# Reading a nanobody interface on a DeoR family regulator

The target was a DeoR family transcriptional regulator from Bacillaceae, possibly just one domain of it.

Target sequence: MLQEQRHHMIESFLKQQKAVKASELATLLDVSIDTIRRDFEVLEKNGIIKKVHGGAILKQKKILLLINFITIEKLKIWRKSKRLL

Starting nanobody: QVQLQESGGGLVQAGGSLRLSCKASGITSSINAMTWYRQAPGKERELVALIFTGYGPFTVDSVKGRFTISRDNVQNTVYLEMNNLKPEDTAVYYCNAKDTRTRPSYWGQGTQVTVSS

The site was mostly helical. The nanobody's CDR2 loop lay across target Met9, Phe13, Gln17, Glu24 and Leu28 and reached a strand at Val20 and Lys21, while CDR3 touched Thr27.

All structures and binding effects here were computed, not measured. Numbering runs sequentially along each chain; residues mentioned up to 30 are the target's, and higher ones the nanobody's. Each mutant was built on the best design so far, called the parent.

## CDR3 beside Thr27

The first mutant changed lysine 98 to arginine and threonine 100 to glutamate. Lys98 had grazed target Thr27 and Leu28, and Thr100 had rested on Thr27. With these changes, affinity was predicted to stay about the same, so the parent was kept. The nanobody shifted, and Arg98 packed against Thr27 and hydrogen-bonded to its backbone. Glu100 made no lasting contact, perhaps cancelling that gain.

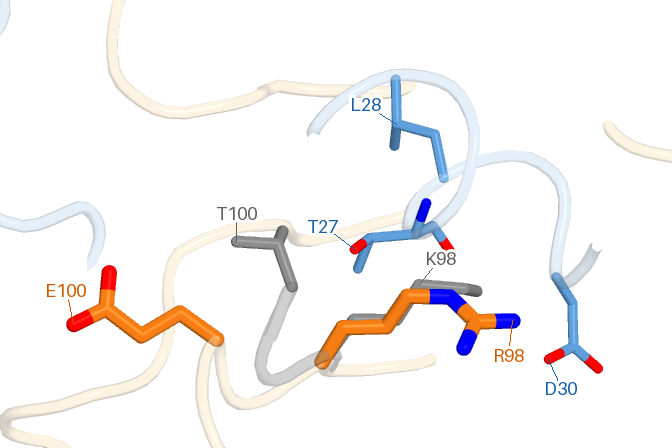
Lysine 98 to arginine and threonine 100 to glutamate near Thr27, Leu28 and Asp30, with the old binder laid onto the new pose (old side chains gray, new orange, target residues blue). These views use one predicted model apiece and draw its polar contacts as dashes; a bond that most other predictions lack is treated as absent in the text.

## CDR2 across the helices

Next came phenylalanine 58 to leucine and threonine 59 to leucine. Phe58 had covered target Met9, Ser12, Phe13 and Gln16, and Thr59's backbone had bonded to Gln16. Together, the mutations appeared to disfavor binding in the model. Both Gln16 contacts vanished and the pose shifted, costing Tyr55 its hydrogen bonds to Lys21 and Glu24. New contacts, including a salt bridge from Arg45 to target Asp30, apparently did not compensate.

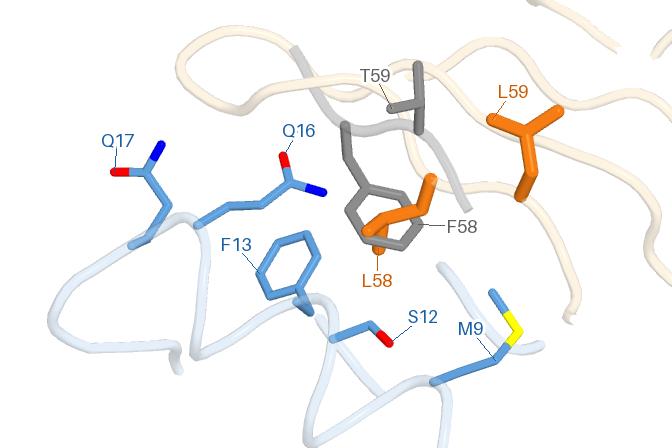
Phenylalanine 58 and threonine 59 to leucine, by Met9, Ser12, Phe13, Gln16 and Gln17.

Another mutant changed alanine 33 to threonine and leucine 50 to glutamine. Ala33 had brushed target Leu28, and Leu50 had packed against it. When the pair was modeled, the complex was destabilized. Thr33 only skimmed Thr27, and although Gln50 still met Leu28, Phe52 no longer did. A polar amide was probably a poor partner for that greasy side chain.

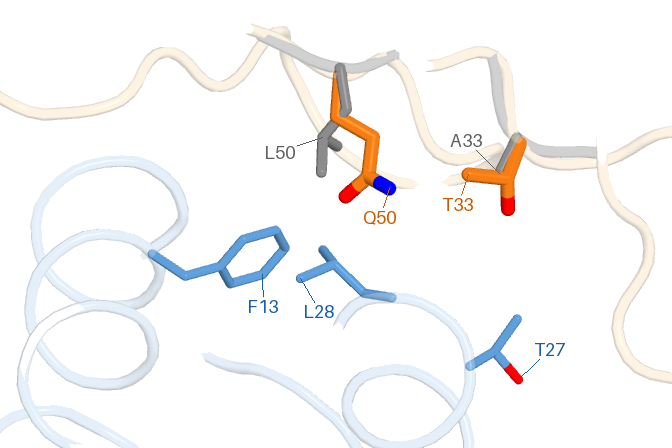
Leucine 50 to glutamine and alanine 33 to threonine, by Phe13, Thr27 and Leu28.

Tyrosine 55 to glycine was paired with phenylalanine 58 to arginine, at the Met9 patch. Tyr55 had lain against target Phe13, Gln17, Val20 and Glu24, hydrogen-bonding to Glu24 and the Lys21 backbone. Carrying both mutations, the nanobody was severely impaired in predicted binding, with no reliable pose. Losing two rings likely removed much of the interface's hydrophobic surface.

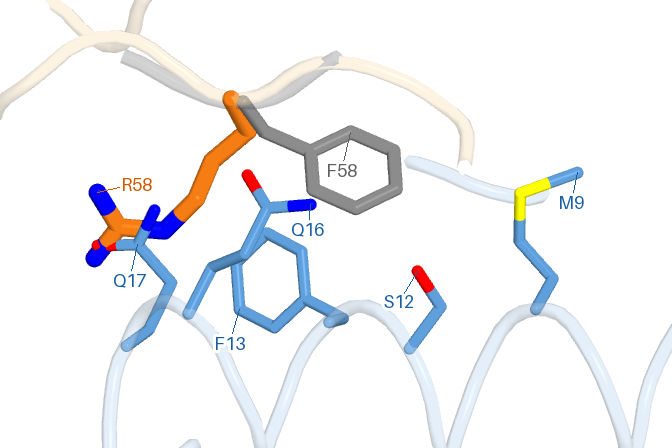
Phenylalanine 58 to arginine, laid onto the earlier pose by Met9, Ser12, Phe13 and Gln16.

The residues flanking target Leu28 changed again, with alanine 33 to glycine and leucine 50 to isoleucine. Against the parent, the computed outcome was positive for binding, and this mutant became the new parent. Gly33 made no regular contact, but Ile50 reached both Phe13 and Leu28. Nanobody Leu47 also gained Met9, and Lys98 settled onto Leu28. The branched isoleucine may have fitted this nonpolar patch better, though the room left by glycine could also have helped.

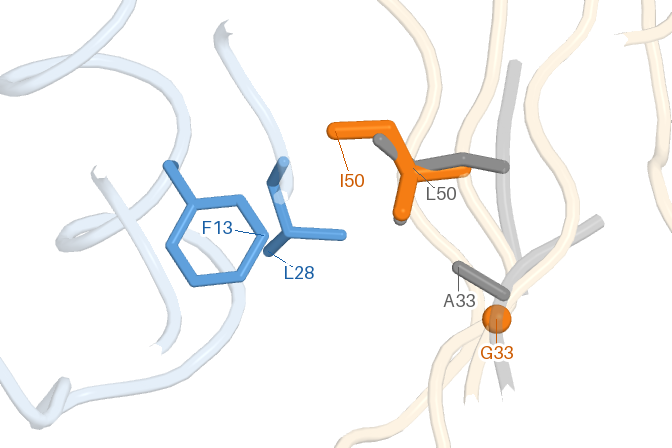
Leucine 50 to isoleucine and alanine 33 to glycine, by Phe13 and Leu28.

## The Gln17 and Leu28 edges

Glycine 56 to arginine came with lysine 98 to glycine. Gly56 had bonded to target Gln17 through its backbone, and Lys98 had leaned on Leu28. The predicted outcome was a more stable complex, and both mutations were carried forward. Arg56 kept the backbone bond, while Gly98 hardly met the target. Hydrogen bonds formed from Thr35 to the Leu28 backbone, Asp99's backbone to Thr27, and Ser105 to Asp30, while three at Ser12, Gln16 and Gln17 were lost. Removing the long lysine may have let CDR3 draw closer.

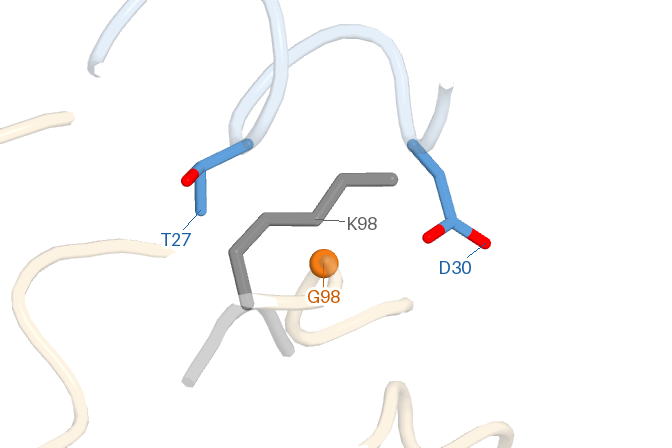
Lysine 98 to glycine by Thr27 and Asp30, with the old binder laid onto the new pose.

## Around Glu24, Asp30 and Gln16

The next mutant changed phenylalanine 52 to leucine and glycine 98 to aspartate. Phe52 had spanned target Glu24, Thr27 and Leu28, while Gly98 sat near Thr27 and Asp30. With these changes, affinity was expected to fall sharply, and no convincing pose emerged. Leucine lacks a flat ring, and Asp98 may have been repelled by Asp30; either could have been responsible.

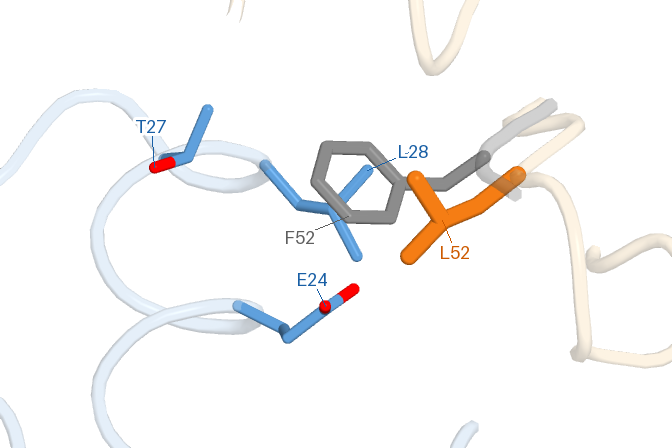
Phenylalanine 52 to leucine, by Glu24, Thr27 and Leu28.

Phenylalanine 52 to valine was then combined with arginine 56 to asparagine, whose position supplied the backbone bond to target Gln17. This pair appeared to strongly disfavor binding in the model, leaving the pose uncertain. Valine was probably too short to cover Phe52's patch, although a cost from Asn56 could not be excluded.

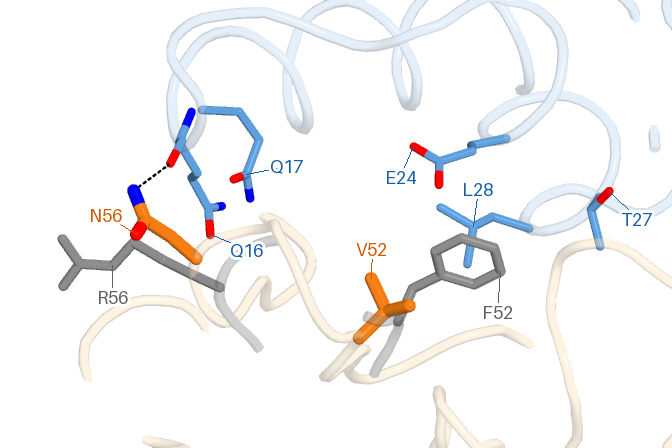
Phenylalanine 52 to valine and arginine 56 to asparagine, by Gln17, Glu24, Thr27 and Leu28.

Phenylalanine 58 to alanine and serine 105 to proline altered opposite ends of the interface. Phe58 had covered the Met9 patch, and Ser105 had bonded to target Asp30. When they were modeled, the complex was greatly destabilized and had no dependable pose. Alanine offers little packing surface and proline cannot donate a hydrogen bond, so both ends probably suffered.

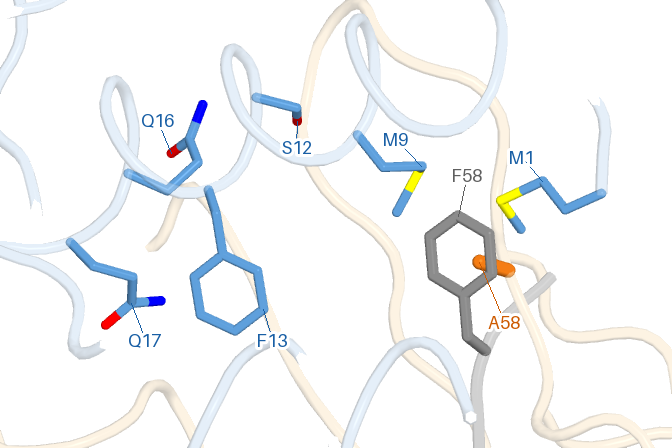
Phenylalanine 58 to alanine, by Met9, Ser12, Phe13 and Gln16.

Phenylalanine 52 to histidine, over target Leu28, came with proline 57 to threonine. Pro57's backbone had been bonded to target Gln16. Carrying these, the nanobody was far poorer in predicted binding and could not be placed with confidence. Histidine retained a ring, so losing proline's restraint on the loop was one plausible cause.

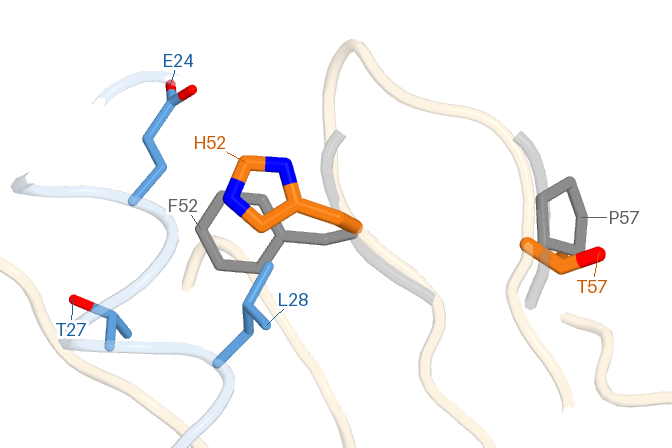
Phenylalanine 52 to histidine, laid onto the earlier pose by Glu24, Thr27 and Leu28.

At the same two contact points, phenylalanine 52 to histidine was joined by proline 57 to valine. The computed outcome was strongly negative for binding, again without a settled pose. Exchanging threonine for nonpolar valine rescued nothing, suggesting that polarity at 57 was not the problem.

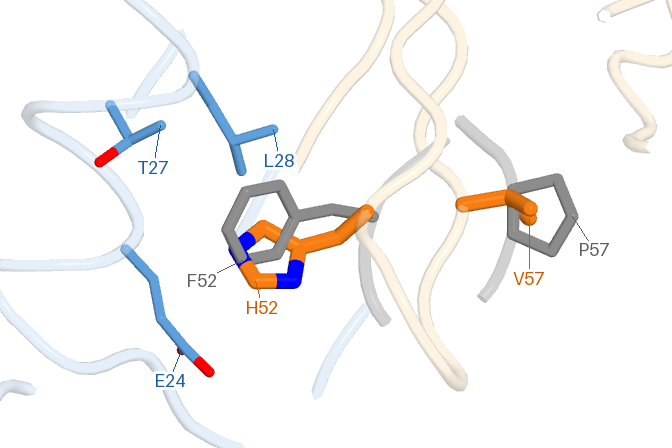
Phenylalanine 52 to histidine in the Val57 mutant, by Glu24, Thr27 and Leu28.

## The patch over Phe13 and Leu28

Isoleucine 50 to leucine and phenylalanine 52 to threonine changed two residues lying on target Leu28; Ile50 had also touched Phe13. The predicted outcome was a far less stable complex with no trustworthy pose. Leu50 had supported a pose in the starting design, which cast more suspicion on the small, polar Thr52.

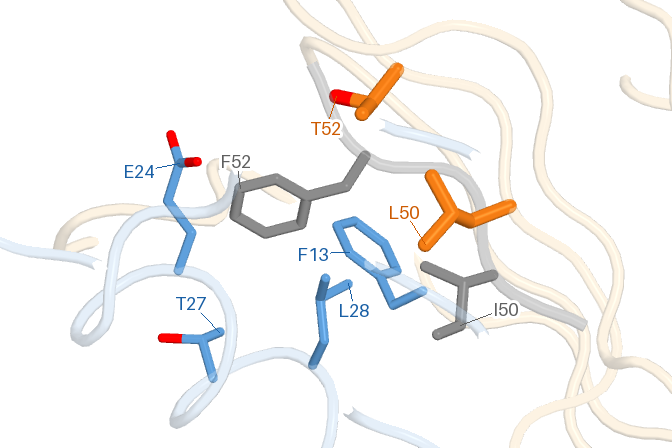
Isoleucine 50 to leucine and phenylalanine 52 to threonine, by Phe13, Glu24, Thr27 and Leu28.

The same neighbors were then changed with isoleucine 50 to leucine and phenylalanine 52 to tyrosine. Affinity was predicted to decrease, and the parent stayed. Both new residues packed only on target Leu28, and hydrogen bonds from Thr35, Tyr55 and Asp99 were lost, though Thr59 and Asp61 gained others. Still, with Leu50 held constant, tyrosine fared better than threonine, suggesting that a ring suited position 52.

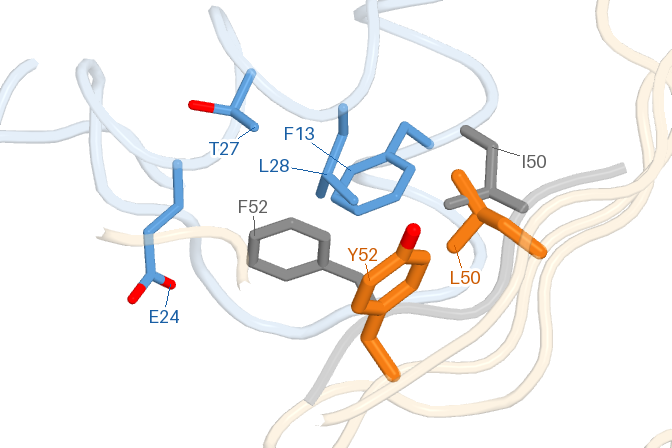
Phenylalanine 52 to tyrosine and isoleucine 50 to leucine, by Phe13, Glu24, Thr27 and Leu28.

## The rim near Gln17 and Asp30

Arginine 56 to lysine was paired with aspartate 99 to serine. Both old residues had bonded through their backbones, Arg56 to target Gln17 and Asp99 to Thr27 and Asp30. Together, the mutations appeared to favor binding in the model, and this mutant became the parent. The same bonds persisted, so contacts did not explain the gain. Removing a negative charge beside Asp30 may have eased repulsion.

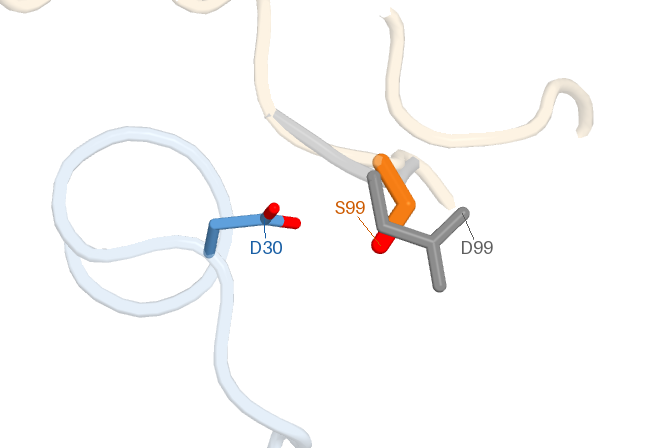
Aspartate 99 to serine, by Asp30.

The following mutant changed phenylalanine 52 to histidine and lysine 56 to arginine. Phe52 had covered target Glu24, Thr27 and Leu28, and Lys56 had held the Gln17 bond. When the pair was modeled, the complex was essentially unaffected, and the parent was retained. His52 kept Glu24 and Leu28, Arg56 kept its bond, and Tyr55 gained Leu28, while Asn96 lost a bond to Asp30. Histidine's ring was evidently tolerated here, implicating the loss of Pro57 in the earlier histidine mutants, although their parent differed.

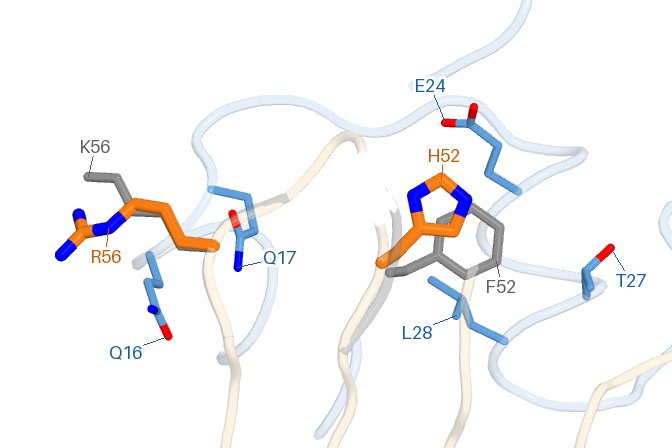
Phenylalanine 52 to histidine and lysine 56 to arginine, by Gln17, Glu24, Thr27 and Leu28.

Asparagine 32 to aspartate also came with lysine 56 to arginine, beside target Gln17. Asn32 had made no persistent target contact. Carrying both, the nanobody was greatly impaired in predicted binding. Asp32 made no lasting contact either and Arg56 kept its bond, so contacts offered no explanation. Since Arg56 had been tolerated before, the added negative charge was the likelier cause.

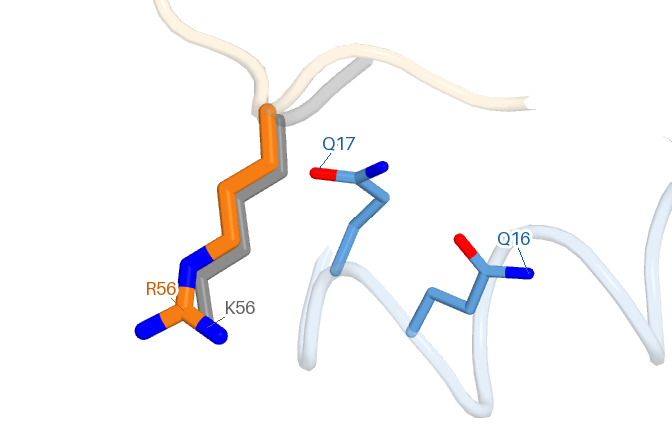
Lysine 56 to arginine, by Gln16 and Gln17.

## What this target wants

The best design carried Gly33, Ile50, Lys56, Gly98 and Ser99. It had a confidently modeled interface and far better predicted binding than the start.

Final nanobody: QVQLQESGGGLVQAGGSLRLSCKASGITSSINGMTWYRQAPGKERELVAIIFTGYKPFTVDSVKGRFTISRDNVQNTVYLEMNNLKPEDTAVYYCNAGSTRTRPSYWGQGTQVTVSS

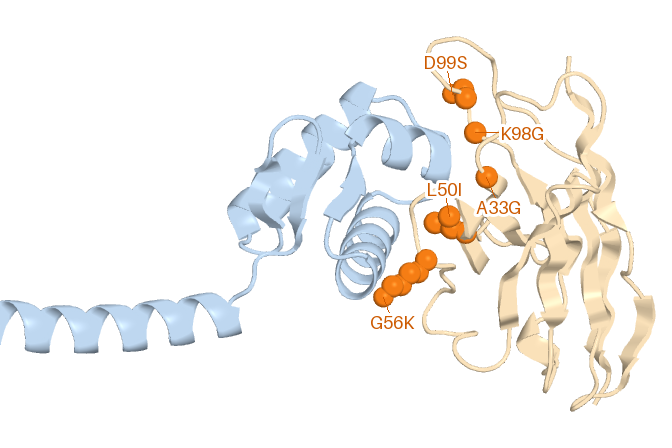
The final complex, with the target pale blue, the nanobody pale orange and side chains changed from the start as orange spheres.

The predictions favored a largely hydrophobic CDR2: isoleucine at 50 against target Phe13 and Leu28, a ring at 52 (phenylalanine or histidine) over Glu24 and Leu28, and Phe58 on Met9, Ser12 and Phe13. Tyr55 both packed and hydrogen-bonded around Val20, Lys21 and Glu24. Positions 56 and 57 bonded through their backbones to Gln17 and Gln16, with lysine or arginine accepted at 56 and proline preferred at 57.

Near target Thr27 and Asp30, the predictions favored small or neutral polar residues: Gly98, plus the hydrogen-bonding Asn96, Ser99 and Ser105. They disfavored mutants that removed the rings at 52, 55 or 58, replaced Pro57, put glutamine at 50, or added aspartate at 32 or 98. Because mutations always came in pairs, these preferences for individual residues remain inferences.